Nanobody variants against a halobacterial zinc ribbon protein

The surface covered by this nanobody lay on a TFIIB-type zinc ribbon-containing protein from Halobacteria. It was a largely helical patch, with hydrophobic side chains set among charged ones and loops nearby.

Target sequence: MRIRGERECSDCGQRWSYYETGSVSCPACGSLRSTGVGEREQHTADPIELDLTRARELAGEDRWEEAIDEAVERCGEYVRRQGFVRGGELLAFNDTYLAAAELRAVARASERRPGIGLGSGATGVGVGPEAGSGTETKTGSSIGADDAEEIYLLALLRGADIGERPSTDVVPAIDAVRAARALAYASAVREYRREASAYLDDHPDPTATTVLGSIAEHTKRVQALDGNADVGTVETLVAATKDVGRAIRENEEGALATARDRLDRLSVL

Starting nanobody: QLQLVESGGGLVQAGGSMRLSCAASRNIESSSVDWHRQAPGKQRELVAKINLFATDYADSVKGRFTISRDNTKNTVYLQMNSLKVEDTAVYYCAAPRMMSSGAYWGQGTQVTVSS

Co-folded model of the target and the binder:
Amino acid sequence: MRIRGERECSDCGQRWSYYETGSVSCPACGSLRSTGVGEREQHTADPIELDLTRARELAGEDRWEEAIDEAVERCGEYVRRQGFVRGGELLAFNDTYLAAAELRAVARASERRPGIGLGSGATGVGVGPEAGSGTETKTGSSIGADDAEEIYLLALLRGADIGERPSTDVVPAIDAVRAARALAYASAVREYRREASAYLDDHPDPTATTVLGSIAEHTKRVQALDGNADVGTVETLVAATKDVGRAIRENEEGALATARDRLDRLSVL
Amino acid sequence: QLQLVESGGGLVQAGGSMRLSCAASRNIESSSVDWHRQAPGKQRELVAKINLFATDYADSVKGRFTISRDNTKNTVYLQMNSLKVEDTAVYYCAAPRMMSSGAYWGQGTQVTVSS
């Protein structure tokens, strides 16, 4: 979308940037009457921040189901509104977006699995000698609940809004979770590539365009496999996308070569 | 799966201090860990809790007890100061589950506060 995001208030003359504030009203007098000053620029990035403070407050109170529901809602809103072009400038493909997409997808995948549910937190209900043994009582195959999945969701909840993604070493070895993660990242890469390609309409770069085409091909492969891709393959795709984004933003030929090398390694498989 | 072992209990004079330890069989950095106590003839009660995001205390121990965690030792501590006779109880360490009902419990350690 192209807009005249530099504004001047018709009532008081105050100037401000819609690109930076997302505000249609004058910051000085509150008027809704303004005119655009300057050129129309590509703009897709709302000035939205991911804020998981409320979700973490709920988690601190052991209200886990409510905490995860809040986090999923905030992440969904962020992913829907966070674009990658601000006032004619391409933004970085950042880990906050990736972590938000992942938290939402993994949480949803966890909710759909039989025998796994997000509880309200355990309180110290009446405990006798049996409970004091530290031995869990199980029947049949109900032991499918895995501490690794709980720990992974908590790591995302702790750090997603500051761009902290968990290490690939701790991604749970659960097909549904890994597929959800892979598809979330593939969707994120697709959106960044789409907006970067639109940015290049105004800033031609044939080499970057070629590399973005290769990114699109690998992204479609992950989606065609319904997320059945190993964690390393998905991380390589993300890294290549970050490299291309940096190359476009900073005019660095080395970053394009690095991105191409990463993508070539995926094709050998 | 997760095993919890309490230690550090014993006999102490009123007004004294004692530190309990809850050693875990694996990393518990992200886990909720609670201390509970059960005095003779009474219901078990929550004393203190720590999770990744917060700590909290029962009103009867606020300002006197402090819960803390050392993740390099996979251990949660309960520092108990200004002990009173009514603090006499068996103290239990517990790790509640987020994604299922129930909790892992330790065996308990006796704390006796003499007047």
């Amino acid at each position: 979308m192209r807009i005249r995001g530099e504004r001047e208030c018709s009532d008081c003359g105050q100037r401000w940037s819609y690109y930076e504030t997302g505000s249609v009203s004058c910051p000085a007098c509150g008027s809704l009457r303004s005119t655009g000053v300057g050129e129309r620029e590509q703009h897709t990035a709302d000035p939205i921040e991911l804020d998981l403070t409320r979700a973490r407050e709920l988690a601190g109170e052991d209200r886990w189901e409510e905490a995860i529901d809040e986090a999923v809602e905030r992440c969904g809103e962020y992913v829907r509104r966070q674009g990658f072009v601000r006032g004619g400038e391409l933004l970085a493909f950042n880990d906050t977006y990736l972590a938000a997409a992942e938290l939402r997808a993994v949480a949803r995948a966890s909710e759909r699995r039989p025998g796994i549910g997000l509880g309200s937190g355990a309180t110290g209900v009446g405990v006798g000698p049996e409970a004091g043994s530290g031995t869990e009582t199980k029947t049949g195959s109900s032991i499918g609940a895995d501490d690794a999945e709980e720990i992974y969701l908590l790591a995302l909840l702790r750090g997603a809004d500051i761009g902290e993604r968990p290490s690939t070493d701790v991604v749970p070895a659960i097909d549904a979770v890994r597929a959800a993660r892979a598809l979330a990242y593939a969707s994120a890469v697709r959106e960044y590539r789409r907006e970067a390609s639109a940015y290049l309409d105004d800033h031609p770069d044939p080499t970057a365009t070629t590399v973005l085409g290769s990114i699109a091909e690998h992204t479609k492969r992950v989606q065609a496999l319904d997320g059945n891709a190993d964690v390393g393959t998905v991380e390589t795709l993300v890294a290549a996308t970050k490299d291309v984004g940096r190359a476009i933003r900073e005019n660095e030929e080395g970053a394009l070569a690095t991105a191409r090398d990463r993508l070539d390694r995926l094709s050998v498989l | 799966q997760l095993q919890l072992v309490e230690s550090g209990g014993g006999l102490v004079q009123a007004g004294g201090s004692m530190r309990l330890s809850c050693a875990a069989s694996r990393n518990i950095e992200s886990s909720s860990v609670d201390w509970h106590r059960q005095a003779p003839g009474k219901q078990r009660e929550l004393v203190a809790k720590i999770n990744l995001f917060a700590t909290d205390y029962a009103d009867s121990v606020k300002g006197r007890f402090t819960i803390s965690r050392d993740n390099t030792k996979n251990t949660v501590y309960l520092q108990m100061n200004s002990l009173k006779v009514e603090d006499t109880a068996v103290y239990y360490c517990a790790a509640p589950r987020m994604m299922s009902s129930g909790a892992y419990w330790g065996q308990g350690t006796q704390v006796t506060v003499s007047s």

Residues are numbered sequentially along each chain, without an antibody scheme. Computation, not measurement, supplied every structure and judged whether each change strengthened, weakened or preserved binding. Each round altered the best design so far, called the reference.

1. The first change was M to L at position 98, in CDR3. The methionine lay against target W64, E150, L153 and L154, with a backbone hydrogen bond to G119. In the model, binding moved downward relative to the reference. The variant could not be placed reliably on the target, so no contacts explained the decline, and methionine stayed.

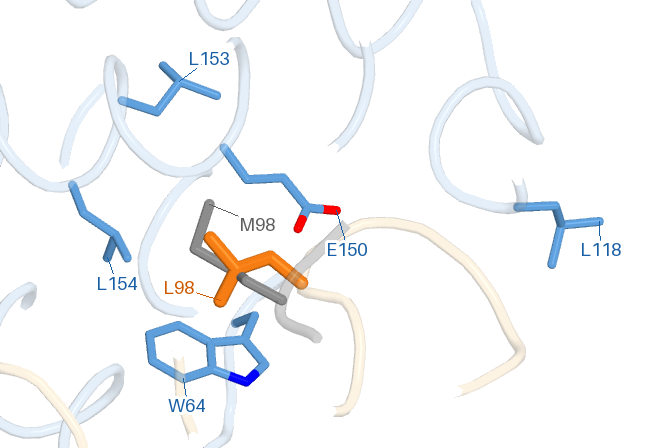
M to L at position 98, with the old side chain gray, the new one orange, and target W64, L118, E150, L153 and L154 blue. Dashes in these pictures mark polar contacts in a single prediction; some don't hold up in repeat predictions, and the text doesn't count them.

2. In CDR2, A was changed to G at position 54, where alanine rested on target G60. This was predicted to be detrimental to binding and was dropped. No dependable bound structure emerged, but glycine lacks a methyl group and loosens the backbone, either of which could have mattered.

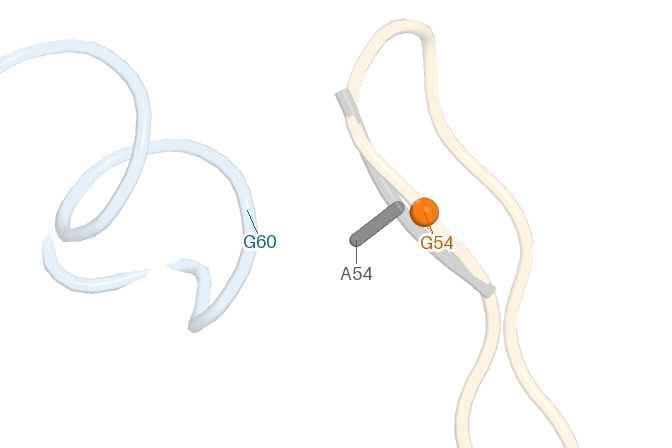
A to G at position 54, beside target G60.

3. This round combined F to M at position 53 with M to Q at position 98. F53, in CDR2, touched target R56, A59, W64, L154, L157 and R158, while M98 lay against W64, E150, L153 and L154. The predicted outcome was a loss of affinity, and neither change was kept. The binding geometry was uncertain, and the cost of removing an aromatic ring could not be separated from that of adding a polar amide.

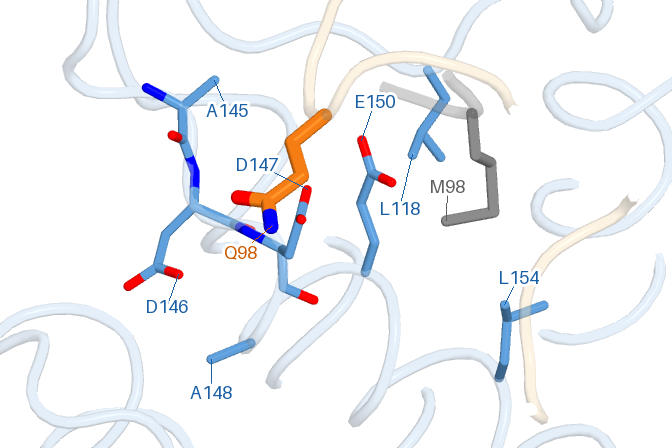
M to Q at position 98, overlaid on the reference's pose near target L118, D147, E150 and L154.

4. In CDR1, S was changed to K at position 32, where serine only grazed target D62. The variant behaved in the model as a greatly improved binder and became the reference. K32 lay against D62 and formed a salt bridge with it, while the binder shifted and its F53 left target W64. Lysine probably supplied both the reach and the positive charge to engage this acidic loop residue.

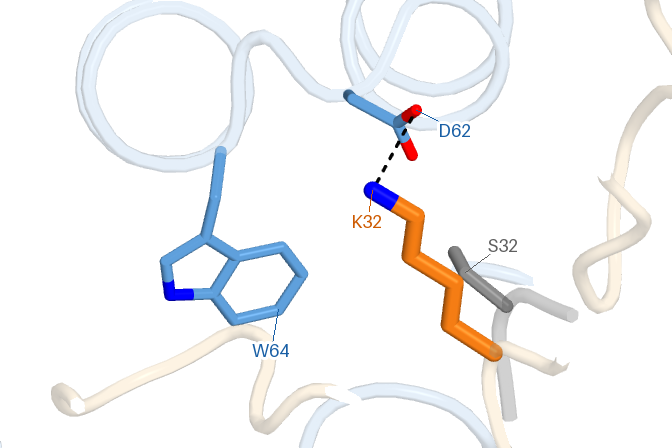
S to K at position 32, with target D62 and W64.

5. A to G at position 54 was tried with K32 present, the alanine again resting on target G60. The variant's computed affinity decreased, so alanine stayed. Glycine scarcely reached G60, and binder N51 lost its hydrogen bond to that residue's backbone. New contacts elsewhere, including a salt bridge from binder R97 to target E136, did not compensate. The methyl group probably helped seat CDR2.

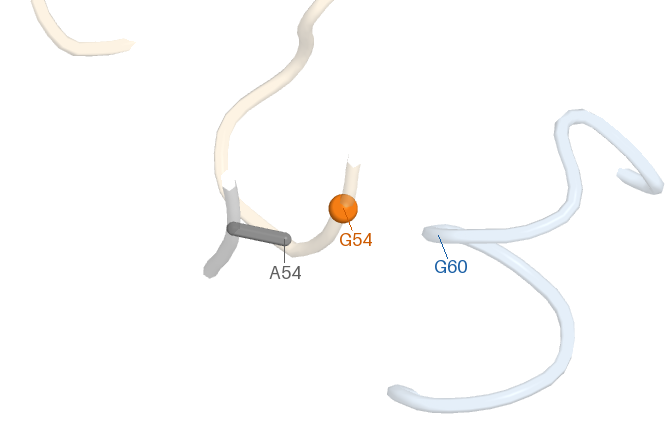
A to G at position 54 in the K32 binder, beside target G60.

6. In CDR3, A was changed to P at position 103, where alanine lightly brushed target V125 and G126. The predicted outcome was a steep decline, and the change was discarded. No reliable complex was obtained. Because alanine contributed so little contact, proline may have acted by distorting the end of the loop.

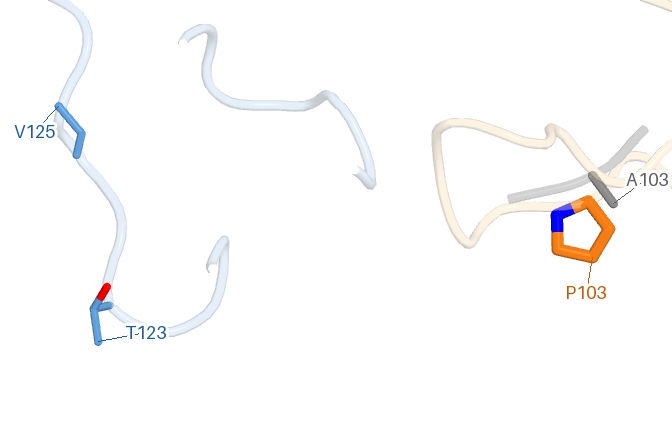
A to P at position 103, near target T123 and V125.

7. The next change was S to F at position 30, in CDR1, where serine touched target I151. Modelled binding moved upward, and this variant became the reference. With the binder slightly repositioned, the ring spread across target I151, L154, A155 and R158. It probably covered nonpolar helical surface that serine was too small to reach.

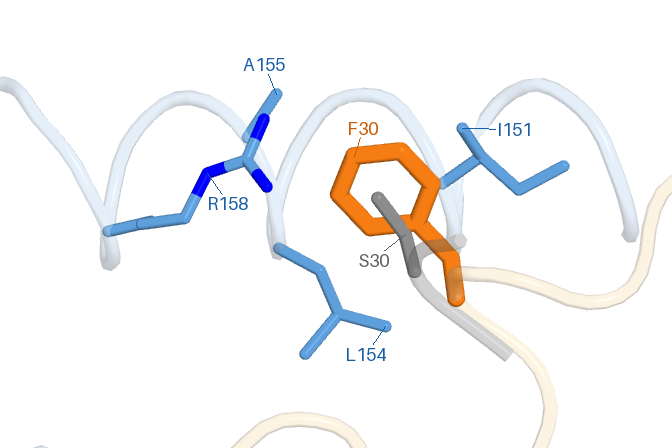
S to F at position 30, with target I151, L154, A155 and R158.

8. F to T at position 30 was paired with L to I at position 52. F30 covered target I151, L154, A155 and R158, and L52, in CDR2, met L154 and R158. The pair was predicted to be highly detrimental and was dropped. T30 retained only I151 and L154, whereas I52 kept leucine's partners, and binder N51 lost its bond to target G60. Losing the ring was a plausible cause, although neither change was tested alone.

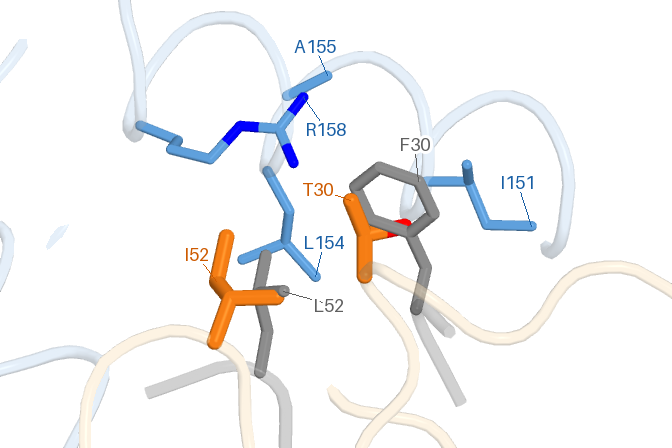
F to T at position 30 and L to I at position 52, with target I151, L154, A155 and R158.

9. Two CDR3 changes came together: P to G at position 96 and S to P at position 101. P96 only skimmed target A122, and S101 had no lasting partner. The prediction was a gain of affinity, and both entered the reference. Neither new residue held a steady contact, but binder M98 gained a backbone hydrogen bond to target W64, and binder M99 reached L154. Some contacts lapsed, including the salt bridge from binder R26 to target D147. The pair may have reshaped the loop favorably, though neither could be credited separately.

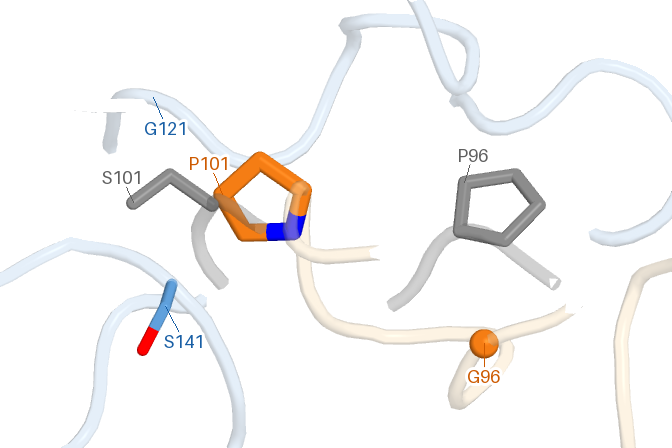
P to G at position 96 and S to P at position 101, with the old binder overlaid on the new pose near target G121 and S141.

10. F was changed to Y at position 53, where the ring sat against target R56, A59, L157 and R158. The variant behaved computationally as a severely compromised binder, so phenylalanine stayed. Yet tyrosine kept those partners, added W64 and L154, and hydrogen-bonded to the L154 backbone. The contacts therefore did not explain the result. One possibility was that burying the hydroxyl cost more than its hydrogen bond repaid.

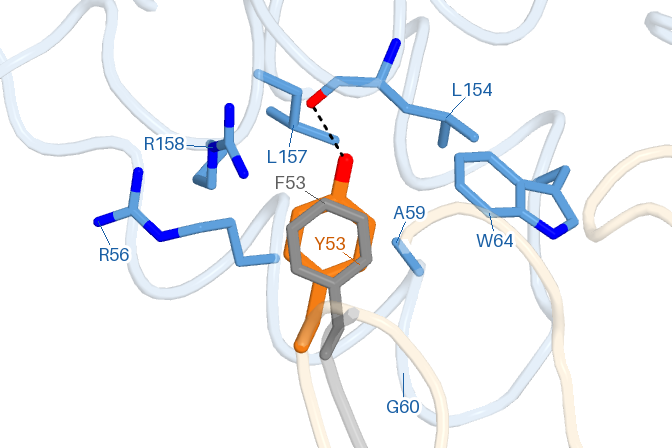
F to Y at position 53, among target R56, A59, W64, L154, L157 and R158.

11. M was changed to V at position 98. Methionine now touched target W64 and L154, and its backbone bonded to W64 and E150. Predicted affinity was roughly maintained, and the reference stood. Valine contacted W64, E150 and L154 and preserved the backbone bond to E150. A smaller hydrophobic residue apparently sufficed here, although leucine's poorer result in the starting binder suggested that shape or loop context mattered.

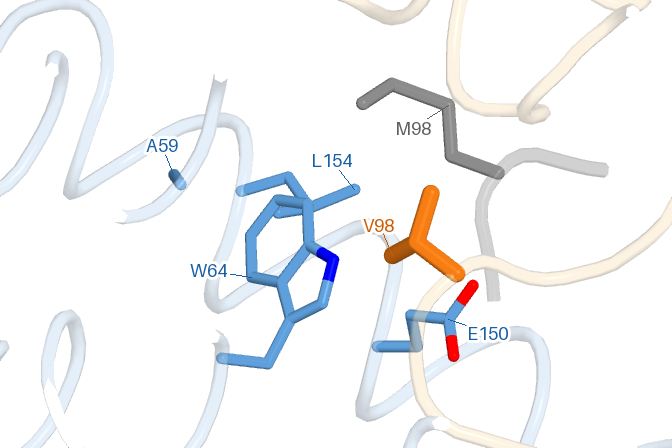
M to V at position 98, with target A59, W64, E150 and L154.

12. In CDR1, R was changed to Q at position 26, where arginine by now made only glancing contact with target D147. The computed outcome was essentially no change in binding, and arginine was retained. Glutamine found no steady partner. With the salt bridge already gone, there was probably little to lose.

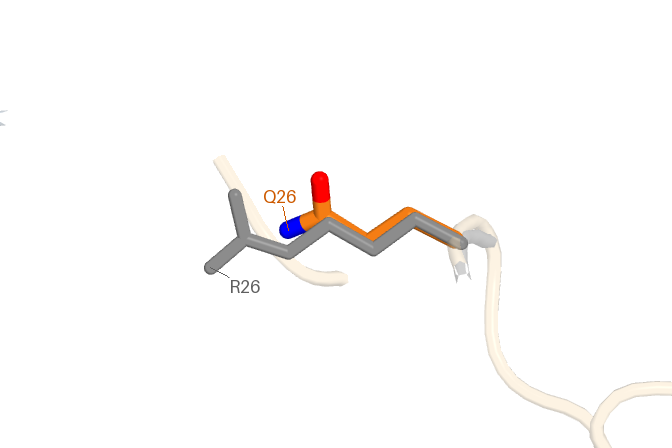
R to Q at position 26, with the old binder overlaid on the new pose and no target residue close enough to draw.

13. F to L at position 30 was combined with N to S at position 51. F30 spanned target I151, L154, A155 and R158, while N51, in CDR2, hydrogen-bonded to the G60 backbone. In the model, binding moved sharply downward, and both changes were discarded. L30 reached only I151, S51 had no stable contact, and binder L52 parted from target L154. Either shortened side chain, or both, could have been responsible.

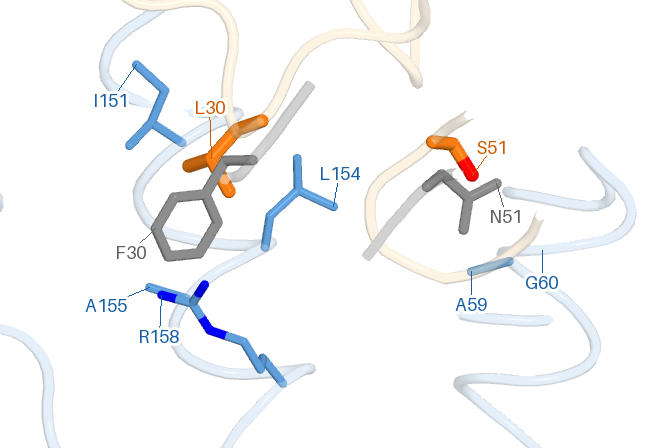
F to L at position 30 and N to S at position 51, with target A59, G60, I151, L154, A155 and R158.

14. In CDR3, S was changed to N at position 100, where serine had no persistent target contact. This was predicted to be detrimental, and serine stayed. Asparagine formed a hydrogen bond to the backbone of target G117, and binder N51 gained one to that of A59 as the binder shifted. These added bonds left the decline unexplained.

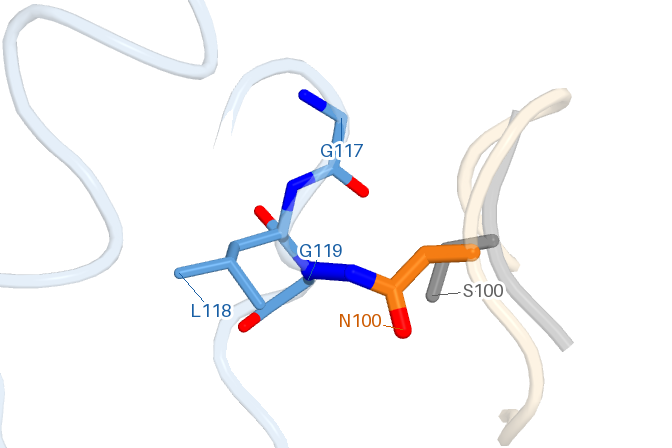
S to N at position 100, with the old binder overlaid on the new pose near target G117, L118 and G119.

The best design overall was the reference established in round 9, predicted to bind far better than the start. It carried S to F at position 30, S to K at position 32, P to G at position 96 and S to P at position 101.

Final nanobody: QLQLVESGGGLVQAGGSMRLSCAASRNIEFSKVDWHRQAPGKQRELVAKINLFATDYADSVKGRFTISRDNTKNTVYLQMNSLKVEDTAVYYCAAGRMMSPGAYWGQGTQVTVSS

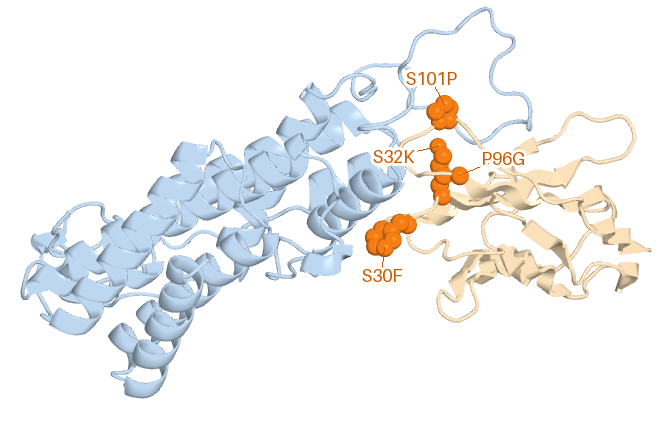
The final complex, with the target pale blue, the binder pale orange, and side chains that differ from the start as orange spheres.

The predictions favored a binder that combined hydrophobic cover with complementary charge. Phenylalanines at positions 30 and 53, together with L52, covered helical surface around target L154, L157 and R158. M98 and M99 met target W64 and L154 and bonded through their backbones to E150, with valine tolerated at 98. Binder K32 paired with target D62, the largest predicted gain from a single change. Binder E29 paired with target R158, and binder R97 with D147 and E150, although these positions were never varied. N51 and A54 held CDR2 against target G60, and G96 with P101 appeared to suit the shape of CDR3.

The predictions disfavored tyrosine at 53, glycine at 54, asparagine at 100, proline at 103 and, in the starting binder, leucine at 98. They also went against every paired change that removed the ring at 30 or 53. Extra hydrogen bonds did not by themselves raise predicted affinity, which responded better to a well-placed charge and well-fitted nonpolar contact.